The target is DNA protection during starvation protein: MTDSKTAPKKSAPPKGGADPEVASGVSQFLTPVVHELTVLAVNGKQAHWNVRGRDFLEVHEFLDTVVDHAQEWADLAAERVVALGLPIDARLSTIAKQTEAVDPKAGFKQSDETIADVVAQIDVATQKVNAAIEGLEDLDPASQDVAIEIRQGLDKDRWFLAAHTSVE

The starting design is an 87-residue minibinder: SLAAEKAELARLQKRLARLYEIEAGQKTILADLQAEITPLEGSGTDEYKGLKSQYAAAADNLSRLQAVIIRVKGNIVDQKAEVKAAQ

The two are predicted to dock like this:
Amino acid sequence: MTDSKTAPKKSAPPKGGADPEVASGVSQFLTPVVHELTVLAVNGKQAHWNVRGRDFLEVHEFLDTVVDHAQEWADLAAERVVALGLPIDARLSTIAKQTEAVDPKAGFKQSDETIADVVAQIDVATQKVNAAIEGLEDLDPASQDVAIEIRQGLDKDRWFLAAHTSVE
Amino acid sequence: SLAAEKAELARLQKRLARLYEIEAGQKTILADLQAEITPLEGSGTDEYKGLKSQYAAAADNLSRLQAVIIRVKGNIVDQKAEVKAAQ
């Protein structure tokens, strides 16, 4: 066991800041949510531009709704982290390194494939949101509430997309 | 009661495990920031200065987190004594 030899000489407490356990934990749970929702928005827009085929107009327009929601939810999660006193790192290079989402193939795609790709993107984001719901329960209920709101929205968007493929 | 003292000890041990996970994540954040900073040493660029500012904030938070860990470890030592006294 090594003794601590260093007393903090200069440590400005966050003015109005949260407990460091809460701030760090919330940042570590919500930052992946921000990353995957940002990916969903980017890949959702990609899908929105390149979709063709059956139900084109409805799928085309709803994908833009998915993008808008993902952007709003990413902002909600990111601002919670910043409100607790830690920066958010959502630069594109950071997100590209961290995301678990698989990029969709380039080019025009039929509606069924497009929907499947975006549902898979939603599922990656949902996985991170679920981890946040679980991890934040006993840590910070206010931040857990943010994750729960996002989860409900992702479930609704997933349902709306998936219903198109079940017609057959 | 012995059961109550044991439950409190278990709660503190679970909290310490969570604190260690959070600490490890914060250390990774600092290591990643340092990897970005190192090639820019001496540059004086706004990019370098911004990364240094981010690093300083993250390092301060880690130091404060480590102080919490020390306190919780002390609380666990005390709670183990309470459990022993209740036996």
């Amino acid at each position: 066991m090594t003794d601590s030899k260093t007393a903090p000489k200069k440590s400005a407490p966050p003015k109005g800041g949260a407990d460091p356990e809460v701030a760090s934990g919330v940042s570590q749970f919500l930052t992946p949510v921000v990353h995957e929702l940002t990916v969903l928005a980017v890949n959702g827009k990609q899908a929105h531009w390149n979709v063709r085929g059956r139900d084109f107009l409805e799928v085309h327009e709803f994908l833009d709704t998915v993008v808008d929601h993902a952007q709003e939810w990413a902002d909600l999660a990111a601002e919670r982290v910043v409100a607790l006193g830690l920066p958010i790192d959502a630069r594109l290079s950071t997100i590209a390194k961290q995301t678990e989402a698989v990029d969709p193939k380039a080019g025009f795609k039929q509606s069924d494939e497009t929907i499947a790709d975006v549902v898979a993107q939603i599922d990656v984001a949902t996985q991170k949101v679920n981890a946040a719901i679980e991890g934040l329960e006993d840590l910070d209920p206010a931040s857990q509430d943010v994750a729960i709101e996002i989860r409900q929205g992702l479930d609704k968007d997933r349902w709306f997309l998936a219903a198109h493929t079940s017609v057959e | 009661s012995l059961a109550a003292e044991k439950a409190e000890l278990a709660r503190l041990q679970k909290r310490l495990a969570r604190l260690y996970e959070i600490e490890a994540g914060q250390k990774t954040i600092l290591a990643d920031l340092q990897a970005e900073i190192t090639p820019l040493e001496g540059s004086g660029t706004d990019e370098y200065k911004g990364l240094k500012s981010q690093y300083a904030a993250a390092a301060d938070n880690l130091s404060r987190l480590q102080a919490v860990i020390i306190r919780v470890k002390g609380n666990i030592v005390d709670q183990k004594a309470e459990v022993k006294a209740a036996q």

The site combines a target helix, running through Pro20, Glu21, Ser24, Gly25 and Gln28, with loops bearing Leu86, Pro87, Asp89, Arg91, Asp138 and Leu139. From the binder's first helix, Arg15 and Arg18 form salt bridges with target Glu21, and Ile22 rests against the target helix. From its second, Asn61, Arg64 and Leu65 gather around target Pro20. All structures and outcomes here are computed predictions, with no affinity measurements behind them.

## Step 1: p.Glu82Ala

With p.Glu82Ala, the binder scores about level with the starting design. Neither side chain keeps a contact with the target from this position late in the second helix. Although the pose shifts, the charge appears dispensable, and the starting design stays in place.

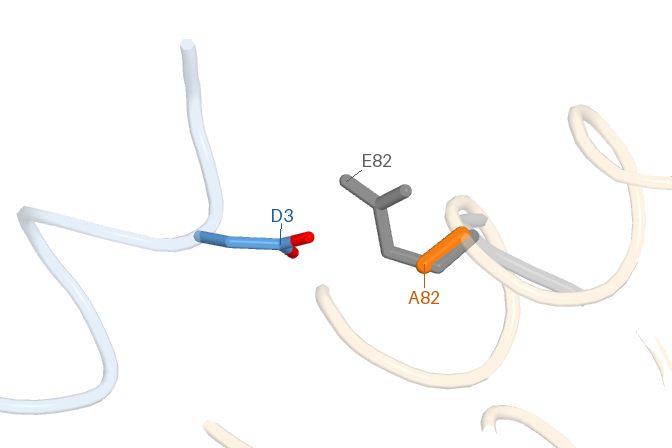
Binder p.Glu82Ala with target Asp3; close-ups show the old side chain in gray, the new one in orange and target residues in blue. Each close-up shows one of several predicted models, with close polar atoms joined by dashes; the discussion ignores those that don't recur across predictions.

## Step 2: p.Ile22Leu

The substitution p.Ile22Leu is predicted to stabilize the complex greatly. Like isoleucine, leucine lies against target Ser24 and Gly25 and hydrogen-bonds through its backbone to target Gln28, but it also reaches target Glu21. The pose shifts, and binder Ala57 meets target Pro87. Moving the side chain's branch farther from the backbone probably lets the helices sit together more comfortably. Leu22 is carried forward.

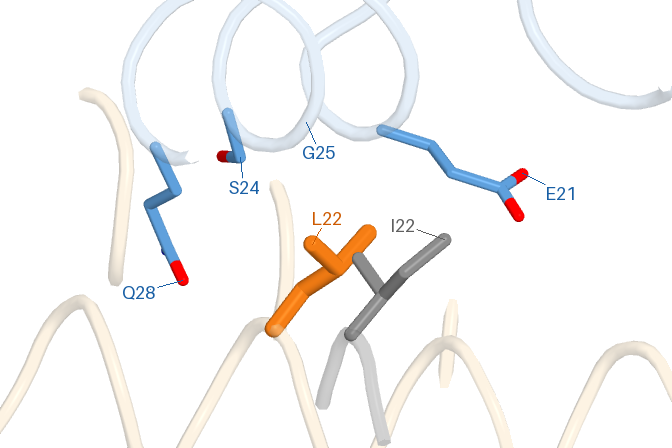
Binder p.Ile22Leu with target Glu21, Ser24, Gly25 and Gln28.

## Step 3: p.Leu22Asn

At the same position, p.Leu22Asn scores far below the best design so far. The variant has no reliable modelled placement, so its contacts cannot be read. A shorter, polar amide is probably a poor replacement for leucine's nonpolar surface against the target helix. Leu22 stays.

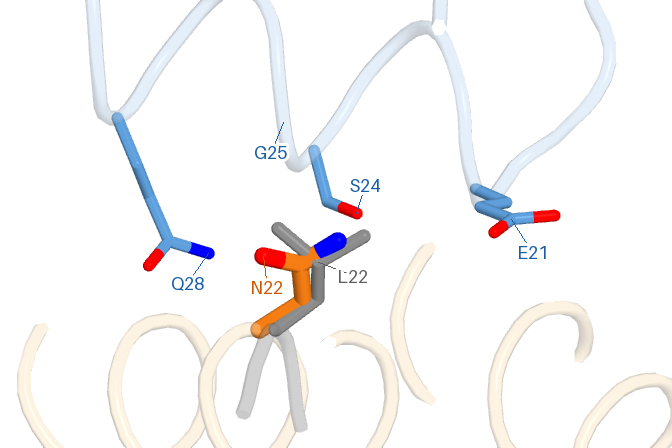
Binder p.Leu22Asn with target Glu21, Ser24, Gly25 and Gln28.

## Step 4: p.Arg15Glu

Reversing a first-helix charge with p.Arg15Glu is predicted to destabilize the complex. The salt bridge to target Glu21 gives way to neighboring negative charges, and binder Arg18 loses its hydrogen bond to the backbone of target Asp138. Repulsion is the likely cause, and Arg15 is retained.

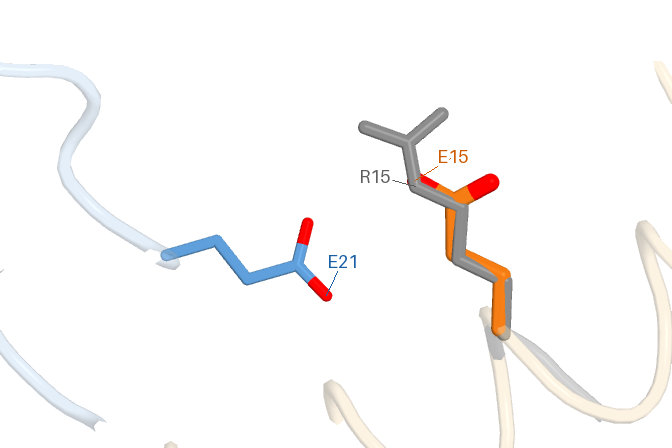
Binder p.Arg15Glu with target Glu21.

## Step 5: p.Gln54Met

In the second helix, p.Gln54Met outperforms the best design so far in silico. Glutamine touches and hydrogen-bonds to target Asp89, whereas methionine lies across both Asp89 and Pro87 of that loop. Nonpolar contact with the proline ring seems to outweigh losing the hydrogen bond and a salt bridge between binder Lys14 and target Asp138. Met54 is kept.

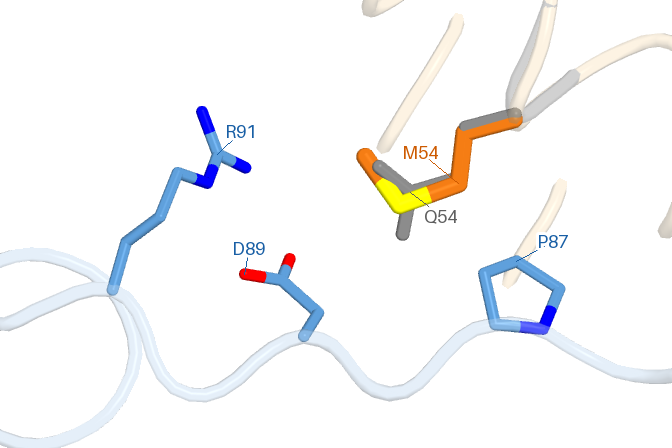
Binder p.Gln54Met with target Pro87, Asp89 and Arg91.

## Step 6: p.Arg71Tyr

Predicted binding is essentially unchanged by p.Arg71Tyr. The second-helix arginine has no lasting target partner, while tyrosine touches target Ser11 in a shifted pose. An added contact outside the main site need not help, and the substitution is not kept.

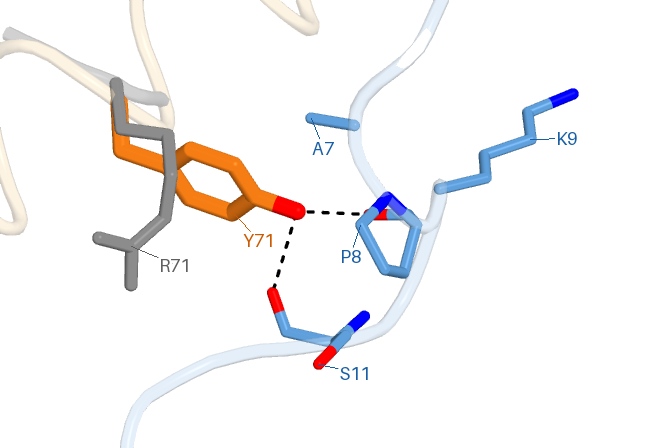
Binder p.Arg71Tyr with target Ala7, Pro8, Lys9 and Ser11.

## Step 7: p.Leu65Lys

The p.Leu65Lys variant is predicted to bind far worse than the best design so far. Leucine covers target Pro20 and Glu21; with lysine, no dependable arrangement of the complex emerges. Despite the nearby glutamate, partly burying a charge probably costs more than any attraction returns. Leu65 remains.

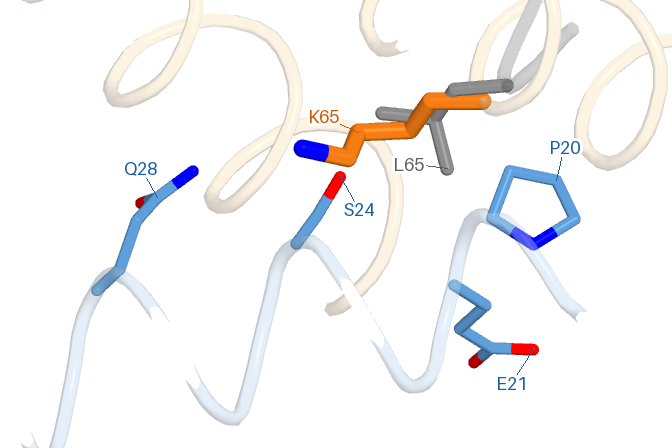
Binder p.Leu65Lys with target Pro20, Glu21, Ser24 and Gln28.

## Step 8: p.Asn61Phe

Introducing p.Asn61Phe is predicted to destabilize the complex severely. In the best design so far, asparagine hydrogen-bonds to the target's Pro20 backbone and Ser24 while touching its Leu86. With phenylalanine, the binder adopts a different pose, placing the ring against target Ile133, Ile148, Arg151 and Gln152. This suggests that the original, partly polar niche cannot accommodate the ring. Asn61 stays.

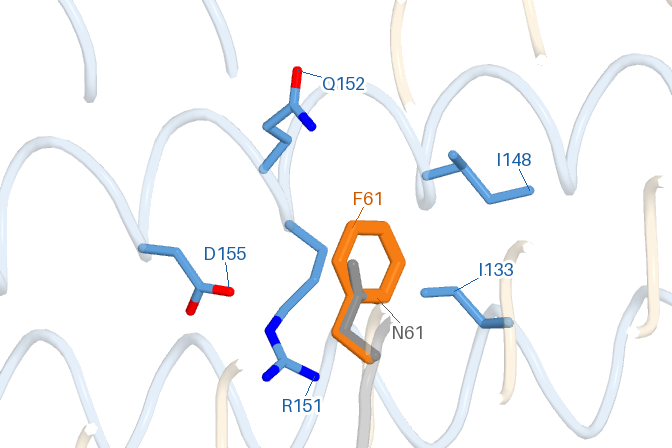
Binder p.Asn61Phe with target Ile133, Ile148, Arg151, Gln152 and Asp155.

## Step 9: p.Leu65Val

Shortening a side chain with p.Leu65Val makes little difference in silico. Valine still touches target Pro20 but no longer reaches target Glu21. Meanwhile, binder Lys14 regains its salt bridge to target Asp138, and binder Asn61 settles against target Ser24. Read alongside the lysine result, this suggests that nonpolar character matters more here than exact length. The design keeps Leu65.

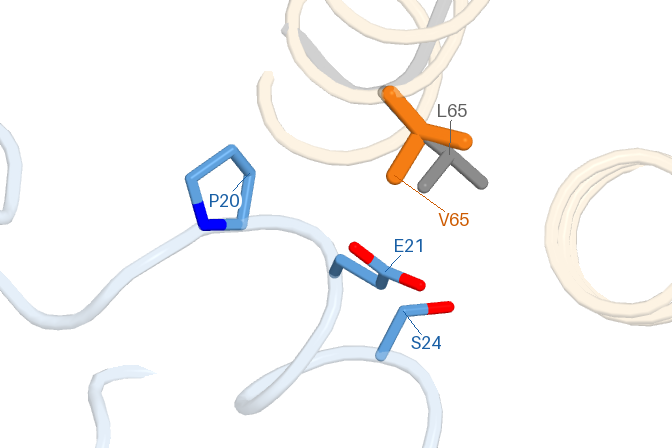
Binder p.Leu65Val with target Pro20, Glu21 and Ser24.

## Step 10: p.Gly25Leu

In the binder's first helix, p.Gly25Leu underperforms the best design so far by a wide margin in silico. Glycine only grazes target Gln28. Leucine presses against it, the pose shifts, and binder Gln26 loses its hydrogen bond to the same residue. The absence of a side chain probably allows a close approach, and binder Gly25 is retained.

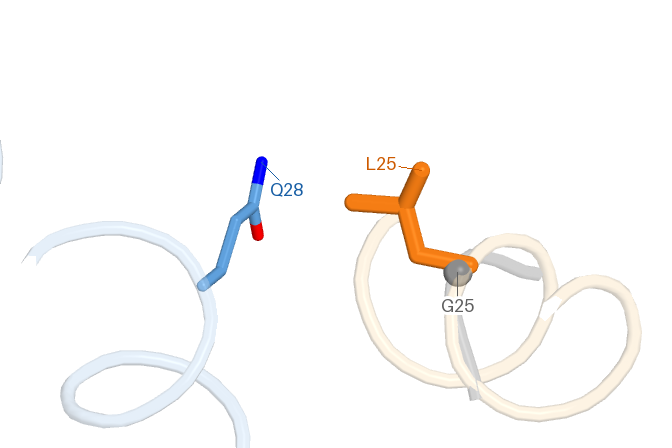
Binder p.Gly25Leu with target Gln28.

## Step 11: p.Ala58His

With p.Ala58His, the binder scores above the best design so far. Alanine makes no persistent target contact, but histidine reaches from the second helix to target Leu86 and Pro87. Covering this nonpolar patch appears to repay the loss of hydrogen bonds from binder Gln26 to target Gln28 and from binder Asn61 to target Ser24. His58 is carried forward.

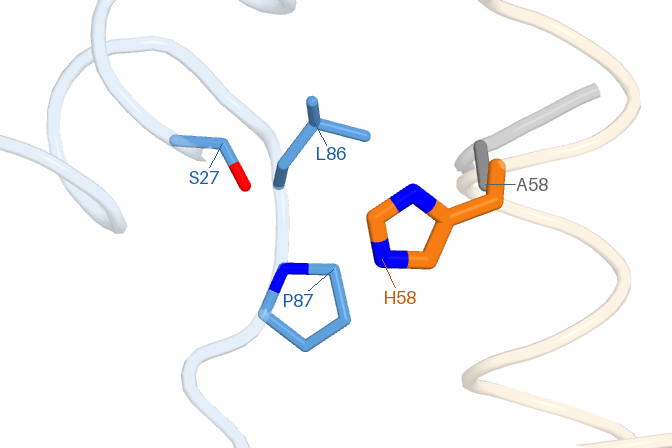
Binder p.Ala58His with target Ser27, Leu86 and Pro87.

## Step 12: p.Leu22Phe

The p.Leu22Phe variant is predicted to bind about as well as the best design so far. The ring preserves leucine's contacts and adds target Phe29 and Leu139. There is evidently room for a larger hydrophobic group, though the contacts do not explain why it brings no gain. Leu22 remains.

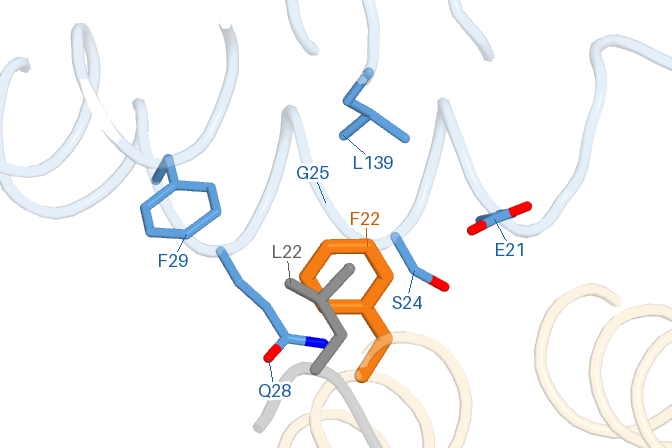
Binder p.Leu22Phe with target Glu21, Ser24, Gly25, Gln28, Phe29 and Leu139.

## Step 13: p.Met54Trp

No clear change in predicted stability follows p.Met54Trp. Tryptophan keeps methionine's contacts with target Pro87 and Asp89 and extends to target Arg91, but binder Ala57 parts from target Pro87. The gain and loss may cancel, and Met54 stays.

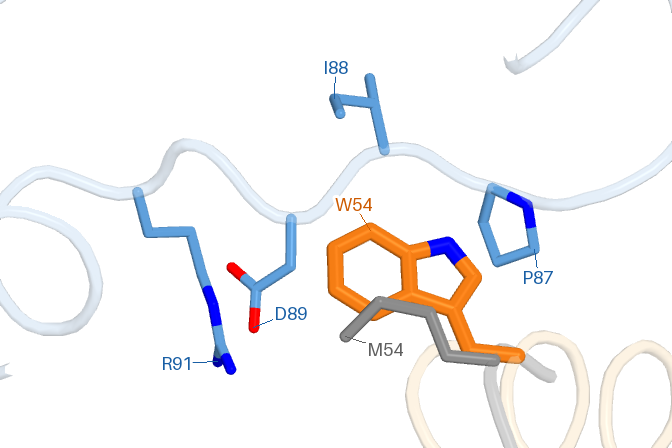
Binder p.Met54Trp with target Pro87, Ile88, Asp89 and Arg91.

## Step 14: p.Arg15Gln

The substitution p.Arg15Gln scores on a par with the best design so far. A hydrogen bond to target Glu21 replaces the salt bridge. A neutral polar partner thus seems sufficient, supporting the inference that glutamate at binder position 15 suffers mainly from repulsion. Arg15 is kept.

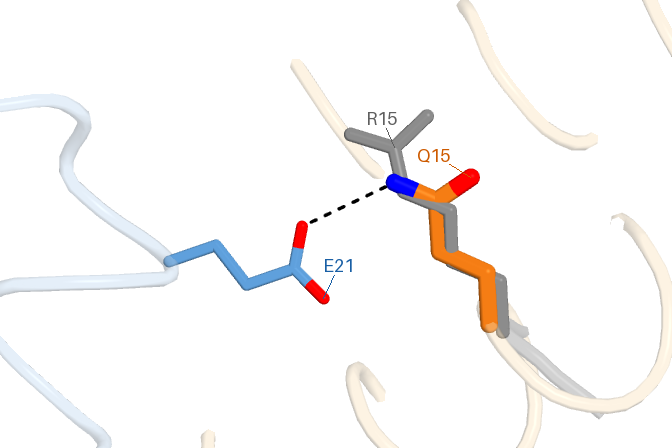
Binder p.Arg15Gln with target Glu21.

## Step 15: p.Ile29Val

Trimming a first-helix side chain with p.Ile29Val leaves predicted binding much the same. Isoleucine only brushes target Gln28, and valine has no sustained contact, so there is probably little to lose. The substitution is not adopted.

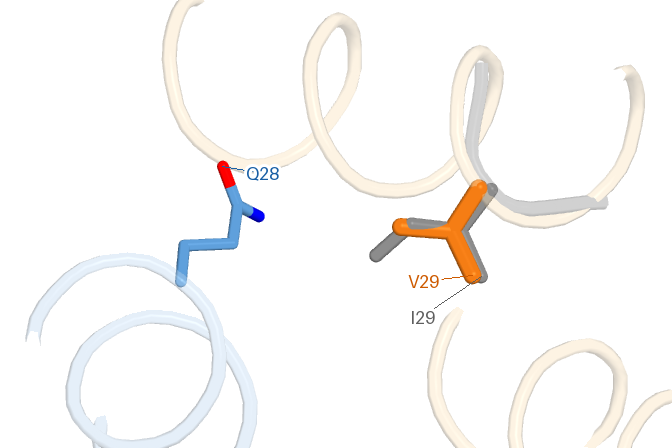
Binder p.Ile29Val with target Gln28.

## Step 16: p.Glu21Gln

Neutralizing the binder's own Glu21 with p.Glu21Gln has no appreciable effect in silico. Both side chains make only glancing contact with target Gln28 from the first helix, suggesting that this charge contributes little. The best design so far is unchanged.

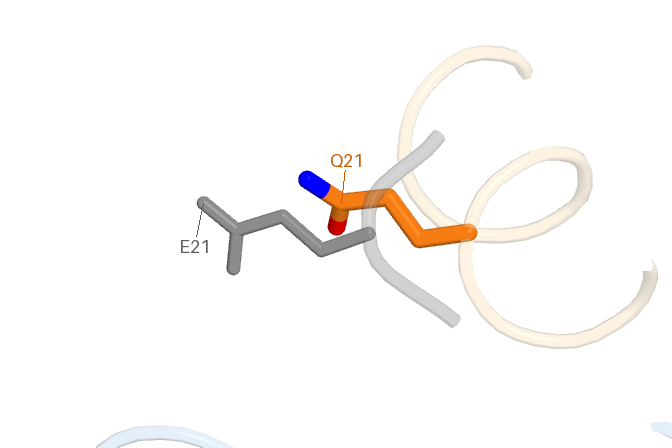
Binder p.Glu21Gln, with no target residue near enough to be drawn.

## The resulting design and its interface

The best design overall carries p.Ile22Leu + p.Gln54Met + p.Ala58His and is predicted to bind far better than the starting design, with a confidently modelled interface.

Its sequence is: SLAAEKAELARLQKRLARLYELEAGQKTILADLQAEITPLEGSGTDEYKGLKSMYAAHADNLSRLQAVIIRVKGNIVDQKAEVKAAQ

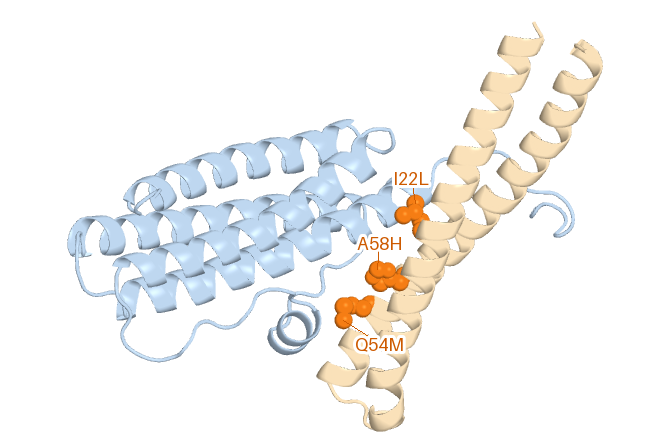
The whole final complex, with the target in pale blue, the binder in pale orange and the side chains that differ from the start as orange spheres.

Against this target, the predictions favor nonpolar cover for the helix from Pro20 to Gly25, supplied by binder positions 19, 22 and 65. Leucine or phenylalanine suits position 22 much better than isoleucine or asparagine, and leucine or valine serves at 65. They also favor side chains that reach the target loop around Pro87: methionine or tryptophan at binder position 54, and histidine at 58.

Polar contacts complete the modelled interface. Target Glu21 pairs with binder Arg18 and with arginine or glutamine at binder position 15. The binder's compact Asn61 hydrogen-bonds to the backbone of target Pro20, its Gln26 does so to target Ser24, and its Glu36 forms a salt bridge with target Arg91, although it also lies near the like charge of target Asp89.

The predictions argue against a negative charge at binder position 15, a small polar residue at 22, lysine at 65, and bulky replacements for binder Gly25 or Asn61. They favor adding size where there appears to be room, over the target's Leu86 and Pro87, while leaving the binder free to lie close against the target helix.